# Fitting a helical minibinder to a Clostridiaceae transporter

The chemical problem at this site was how to cover a helical surface rich in aromatic and aliphatic side chains while accommodating the acidic groups scattered among them. Covering hydrocarbon generally helps an interface, but burying a carboxylate without a partner is costly. The target was a transporter from Clostridiaceae, possibly just one domain of it, and the binder was an 83-residue miniprotein that met it with its second and third helices. All structures and binding effects described here were computed, and none was measured.

Target sequence: MKKSFILEQCRRIEVIHSEESEEAKANNEKWLIVYNEGYKEVINDFKSLLKSTGSNMGIGKNEKQVLKKWLKKVIKQSHSNIAELDKKYNYVNNIEEISEEDKINYNFNFGMDCMAYTLIDILERKLYVNKLK

Starting binder: MKKKDLKVLKKDAEKLIDAFEGKSFFAQQVVNIAFDAVKNKKPDDDLSKLIFKVYIQKLKQIADSLSDPELKKLLEDFIKKLE

The two are predicted to dock like this:
């Protein structure tokens, strides 16, 4: 798999999320704005890791496993952070009692989680709809 | 979930993903991740159950923000099948 292919997938996703972040601001959807910030953190870190992984010839099986292991670590951390917040608030039953700071932390981690799953799907060449045509 | 019910749920997920095309990539991702969790067997440990409920809650937030009544109903029906 060529690094340029993966970087182009990242660029297309970044364009889509920039557009959706602007729509969220226009519609005053603050949680979606914070979600997009968490999403950006993962994709930026992933691009940095990708640039330091493999060679100009691209990435092979071993490099894919390194990238996937890192993405699974992101998922594990975001799940742990969400579970800590839920322990404090019992989030499923008490959504209205969550402080603004903790809503920010919750949605930021949710964004990281979604981006990590998306990047794994890209690396696994699963059928994934890309918004850029 | 029974194989019959999973087939119906898959069609509903595909219909939702198509309906969100060009409207919300976020919604497409959340629908896909939630369906994949059920497709690969419903979560059975406490952390996995919690995270699944988080995705369900986000689907409900998306539904509450929709102005298109047909898309809203389609998403609400999908959520009921997941729960």

Each trial made one or more replacements in the running best, initially the starting binder, and was compared with it. Only improvements were carried forward.

## The aromatic side chains of helices 2 and 3

With F25→K, the binder was predicted to bind far worse. In helix 2, F25 had rested against the target's I13, I16 and Y39, its backbone hydrogen-bonded to target E20. The variant could not be placed reliably, perhaps because a charged, flexible chain was a poor cover for that nonpolar patch.

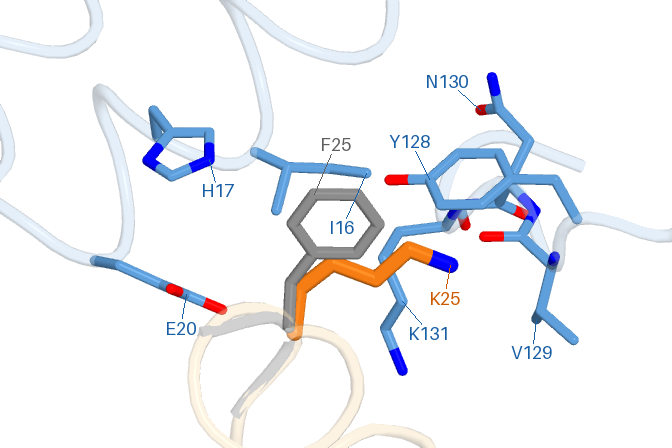
F25→K laid onto the earlier pose near target I16, H17 and E20, with the old side chain gray, the new one orange and target residues blue. Throughout, dashed lines are the polar contacts of just the one model drawn; the text goes by what most predictions agree on, which may be fewer bonds.

Given Y55→L, the binder was expected to bind much less well. In helix 3, Y55 had lain against target F110 and C114 and hydrogen-bonded to target D113. Leucine kept the hydrophobicity but had neither ring nor hydroxyl, and no dependable complex emerged.

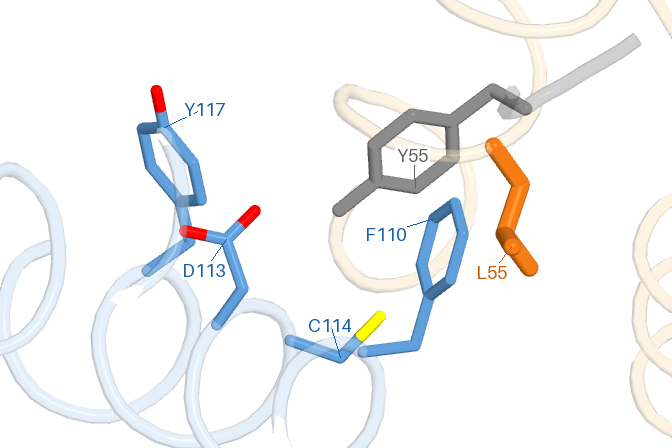
Y55→L beside target F110, D113, C114 and Y117.

Applied to the running best, E21→Q/N32→F/Y55→H strongly disfavored predicted binding. The binder's loop residue E21 had no stable contact, and its N32 only grazed target D121. Histidine might have fallen short of the aspartate that tyrosine reached, but with three changes and an uncertain pose, the cause stayed open.

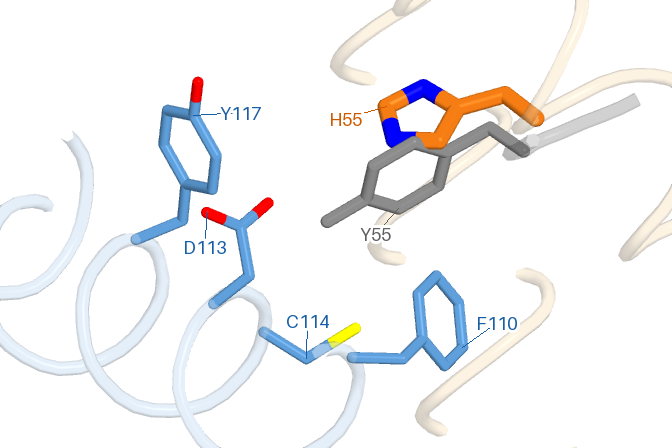
Y55→H laid onto the earlier pose, with target F110, D113, C114 and Y117.

When F25→Y/V30→A was made, computed binding fell sharply. The pair added a hydroxyl to the ring beside target I13 and I16 and shortened the helix 2 valine that had touched target F110. Either could have cost the binder its defined position.

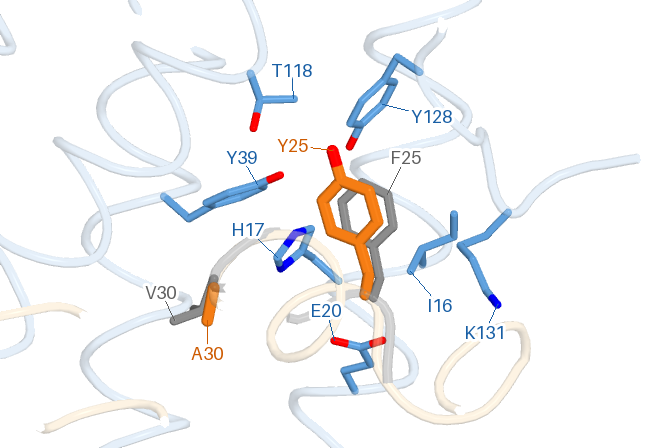
F25→Y/V30→A laid onto the earlier pose, near target I16, E20, Y39 and T118.

A binder given F25→E was expected to bind far more weakly, and its placement was again unresolved. Glutamate would have brought a carboxylate to the target's isoleucines, close to target E20. Since both charges had fared badly, loss of the nonpolar ring seemed the simplest shared explanation.

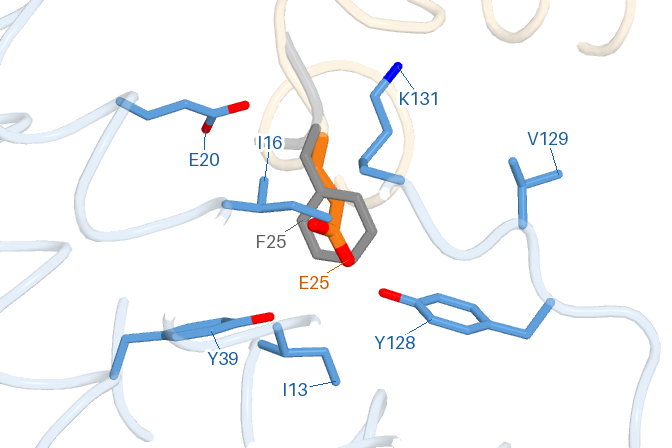
F25→E laid onto the earlier pose, with target I13, I16, E20 and Y39.

## Helix 3 around the target's H79

In the running best, L47→Y/Q61→Y weighed heavily against predicted binding. Binder L47 had leaned on target H79, while Q61, farther along the helix, had brushed target W31, Y91 and I95. One or both rings may have been too bulky, though no trustworthy pose was available to check.

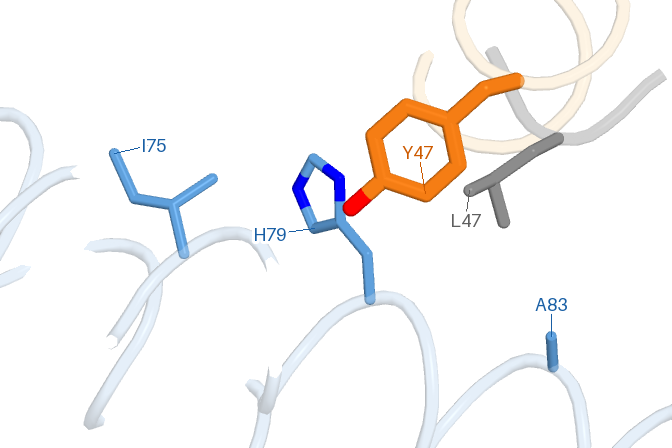
L47→Y laid onto the earlier pose, beside target I75, H79 and A83.

With I51→L, the binder was predicted to bind much worse, and it no longer docked convincingly. I51 had fitted against target H79 and I82. Leucine has the same size and polarity, so its differently placed branch was the likely difficulty.

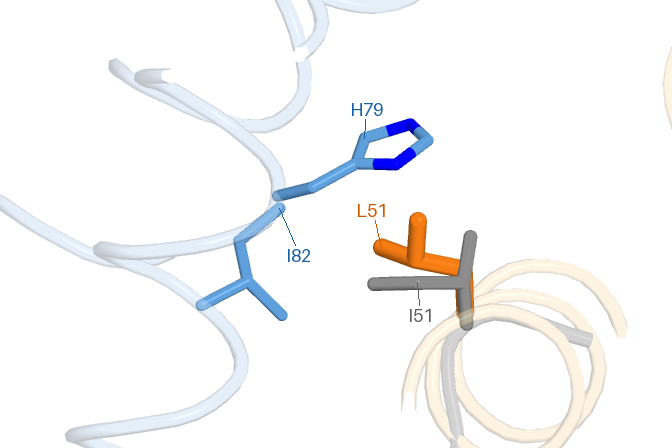
I51→L against target H79 and I82.

Given K42→R/L47→N, the binder was predicted to bind better, and this became the running best. Neither lysine nor arginine at loop position 42 held a steady contact. N47 only skimmed target H79, S80 and A83, where leucine had pressed on H79, and binder V30 lost touch with target F110. These contacts did not explain the gain.

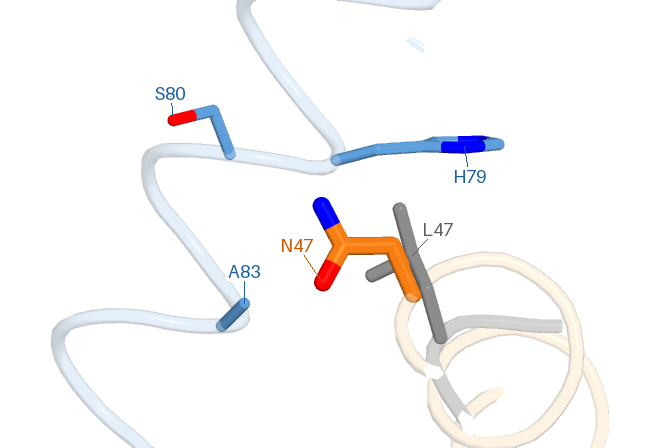
L47→N near target H79, S80 and A83.

## Both helices around the target's F110 and A83

Applied to the running best, F26→A/N47→I/K58→G strongly favored predicted binding, and all three were kept. In helix 2, F26 had contacted target W31, L32, Y35 and F110, with a backbone hydrogen bond to E20; alanine retained only Y35. In helix 3, K58 had met target F110 and hydrogen-bonded to N107, whereas glycine hardly reached W31 and F110. I47 settled onto target A83.

Elsewhere, binder F25 picked up contacts with target Y39 and T118, binder V30 regained F110, and binder Y55 lost C114. Removing two large side chains may have let the helices seat better, but no single replacement could be credited.

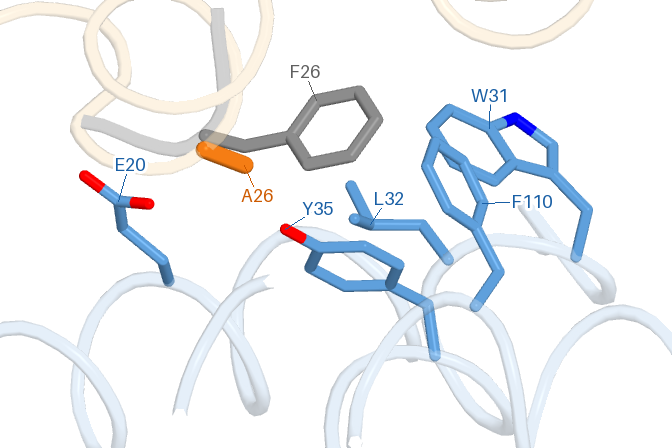
F26→A among target E20, W31, L32, Y35 and F110.

When Q29→Y/L50→H/K53→I was made, predicted binding dropped steeply. Binder Q29 had hydrogen-bonded to target T118, while on helix 3 L50 had covered target I82, A83 and D86, and K53 had lain along V92. Three contacts changed character together, and the binder found no clear seat.

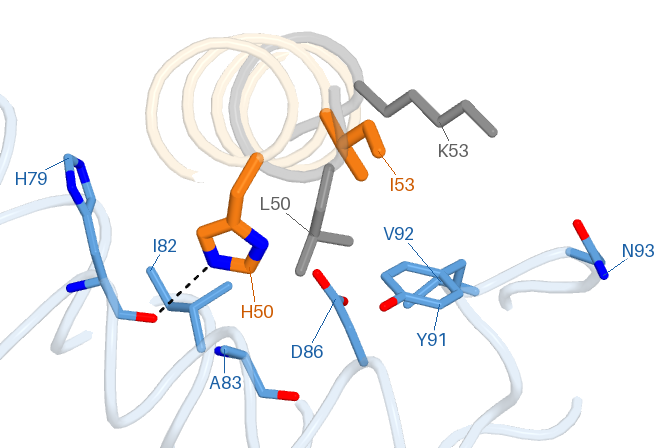
L50→H/K53→I near target I82, A83, D86 and V92.

A binder given V30→W/D36→W/L50→W was expected to bind far worse. Replacing binder D36 removed a like charge near target D121, but the other tryptophans went where smaller side chains already met target F110 and the I82/A83 patch. Crowding was plausible, although the pose was too uncertain to show it.

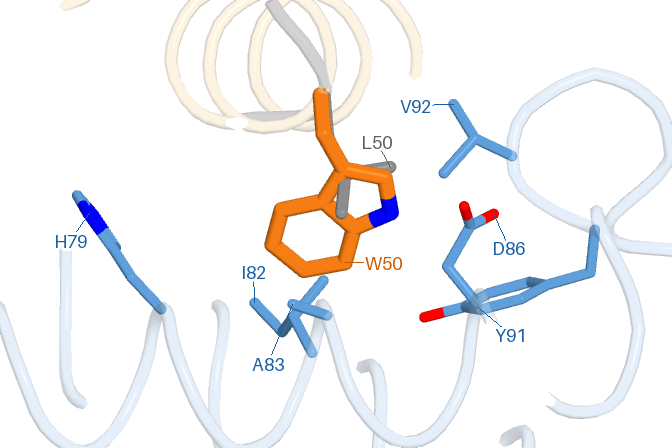
L50→W laid onto the earlier pose, with target H79, I82, A83 and D86.

## Helix 2 and its neighbors

Applied to the new running best, F25→K strongly disfavored computed binding. This time the complex could be read: lysine formed a salt bridge with target E19 and lay against E20, abandoning the ring's contacts with I13, I16, Y39, T118 and V129. Binder Q29 gained target Y39 and R42 gained Y117, while Y55 packed less closely with D113. The ion pair apparently could not repay the lost nonpolar burial.

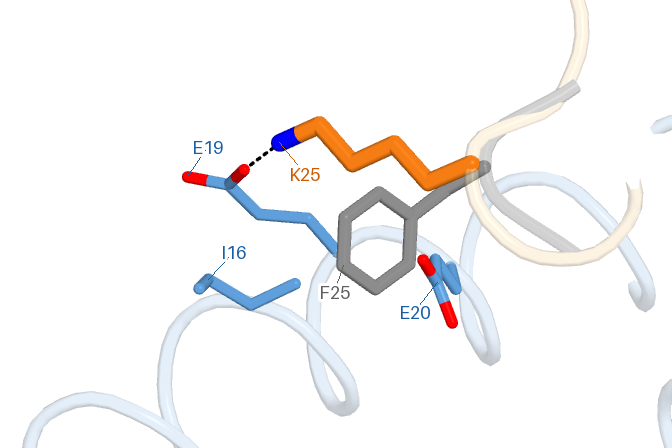
F25→K with the old binder laid onto the new pose, beside target I16, E19 and E20.

With F25→M/A26→L/L50→Y, the binder was predicted to bind much more weakly. M25 kept target I13 and I16 and added H17, but lost Y39, T118 and V129. L26 added target L32 and a backbone hydrogen bond to E20, while Y50 left the I82/A83 patch for Y106. Binder Q29 engaged target Y39, but binder K53, Y55 and I62 all lost packing. This suggested a shifted interface, with no one replacement isolated as the cause.

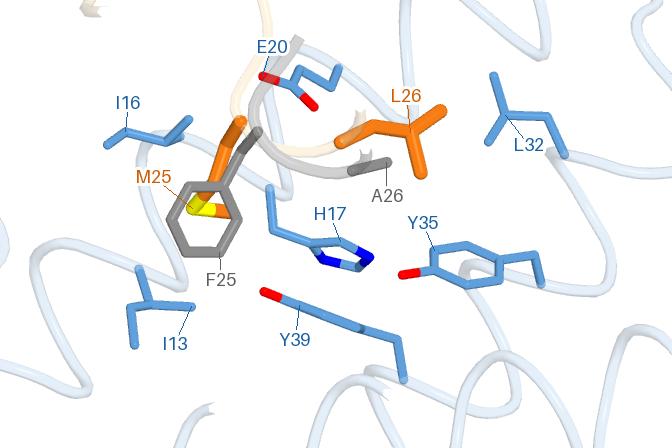
F25→M/A26→L among target I13, I16, H17, E20, L32 and Y35.

Given Q29→N/Y55→M/Q57→E, the binder was expected to bind far less well. The shorter N29 hydrogen-bonded to target Y39 instead of T118. On helix 3, E57 added target Y91 to glutamine's contact with I95, and M55 kept F110 but gave up the hydrogen bond to D113. That loss echoed Y55→L, though the other replacements may have contributed.

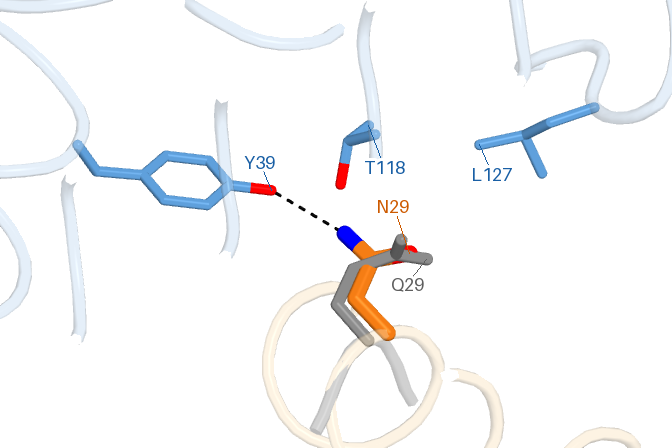
Q29→N near target Y39, T118 and L127.

In the running best, K23→F/S65→A greatly weakened predicted binding and left the binder's position in doubt. Its loop residue K23 had only brushed target E20, and its helix 3 residue S65 had done the same with target E29. Both polar groups near glutamates were removed, but such faint contacts hardly accounted for so large a loss.

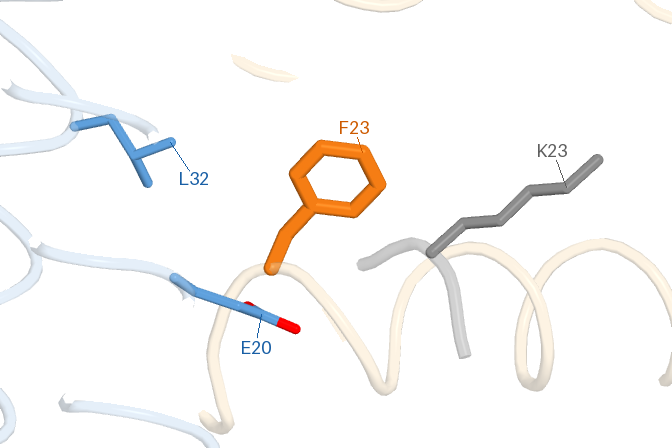
K23→F laid onto the earlier pose, near target E20 and L32.

When V30→I was made, the binder was predicted to bind better, and the replacement was kept. Isoleucine preserved valine's contact with target F110 and also reached Y35. One extra carbon probably filled space between the two rings while keeping the same branching near the backbone.

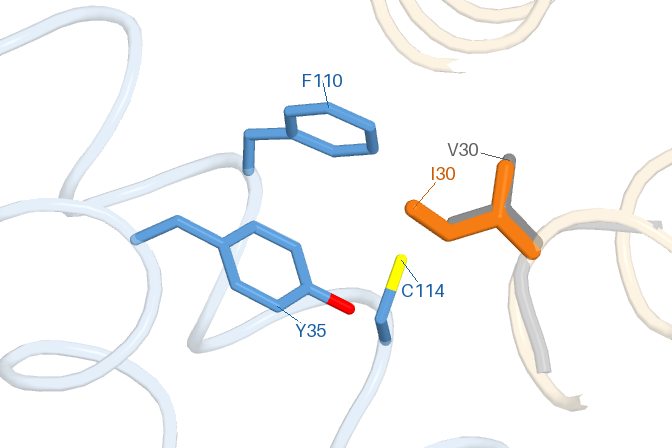
V30→I with target Y35, F110 and C114.

## Along helix 3

A binder given Q57→N was expected to bind about equally well, so glutamine stayed. A glancing contact with target Y91 became an equally faint one with Y106, and binder K53 slipped off target V92. Neither amide seemed to contribute much.

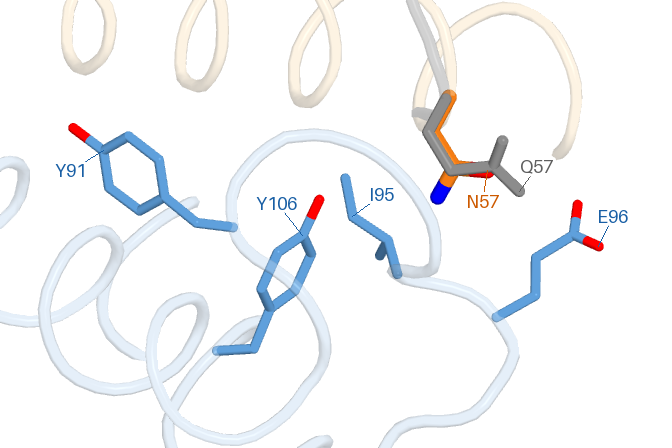
Q57→N near target Y91, I95, E96 and Y106.

Applied to the running best, Y55→K strongly disfavored predicted binding and yielded no credible arrangement. Lysine could in principle have paired with target D113, but it lacked the ring that lay against F110. Tyrosine's value probably came from serving both neighbors at once.

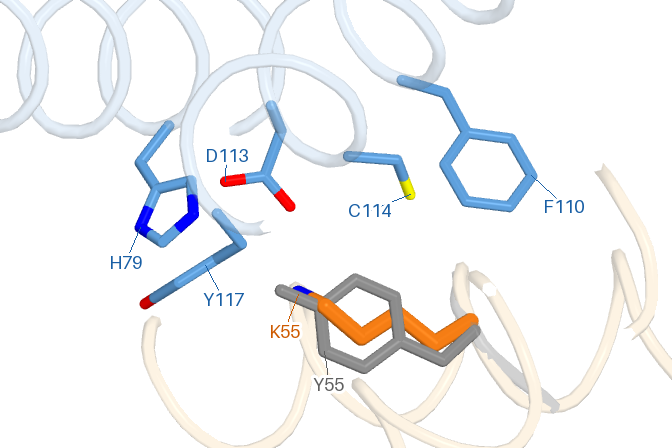
Y55→K laid onto the earlier pose, with target H79, F110, D113 and Y117.

With I51→M, predicted binding was essentially unchanged, and isoleucine was retained. Methionine met the same target H79 and I82, while binder A26 gained contact with target Y35 and I47 with H79. Its flexible, unbranched chain may have adapted to a space that leucine's forked end could not.

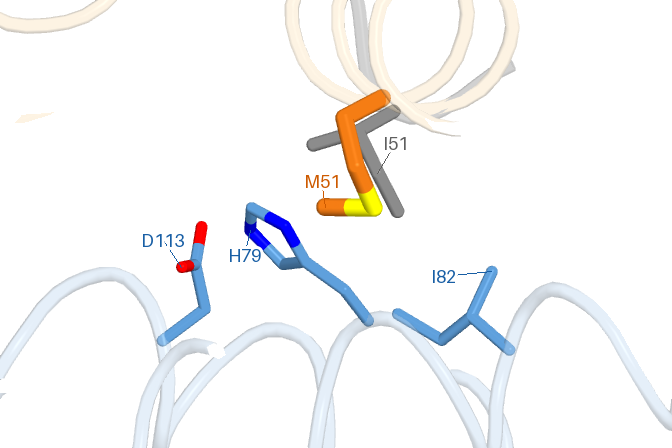
I51→M beside target H79, I82 and D113.

## The whole interface

The best design carried F26→A/V30→I/K42→R/L47→I/K58→G. It had a confidently modelled interface and was predicted to bind far better than the starting binder.

Final binder: MKKKDLKVLKKDAEKLIDAFEGKSFAAQQIVNIAFDAVKNKRPDDDISKLIFKVYIQGLKQIADSLSDPELKKLLEDFIKKLE

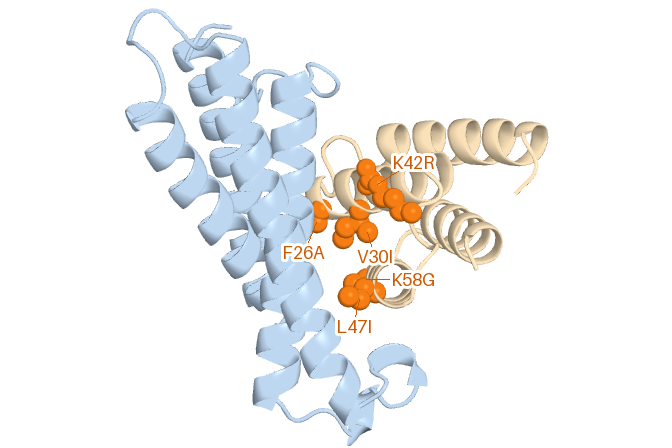
The final complex, with the target pale blue, the binder pale orange and side chains that differ from the start as orange spheres.

The predictions favored two aromatic anchors on the binder: F25 on the target patch formed by I13, I16, Y39, T118 and V129, and Y55 against target F110 with a hydrogen bond to D113. Every variant that replaced either fared much worse.

Around them, the predictions favored moderate aliphatic side chains: isoleucine at 30 against target Y35 and F110, isoleucine or methionine at 51 against H79 and I82, and leucine at 50 over I82 and A83. Small residues at 26 and 58 and isoleucine at 47 were favored as a set. The modelled interface also included binder I33, untested, on target C114 and Y117, and hydrogen bonds from binder Q29, N32, R42 and S65 to target T118, D121, Y117 and E29, respectively.

The predictions argued against charge at 25, leucine or lysine at 55, and leucine at 51. With less certainty, since these came only in combinations, they also argued against new aromatic rings at 30, 47 and 50.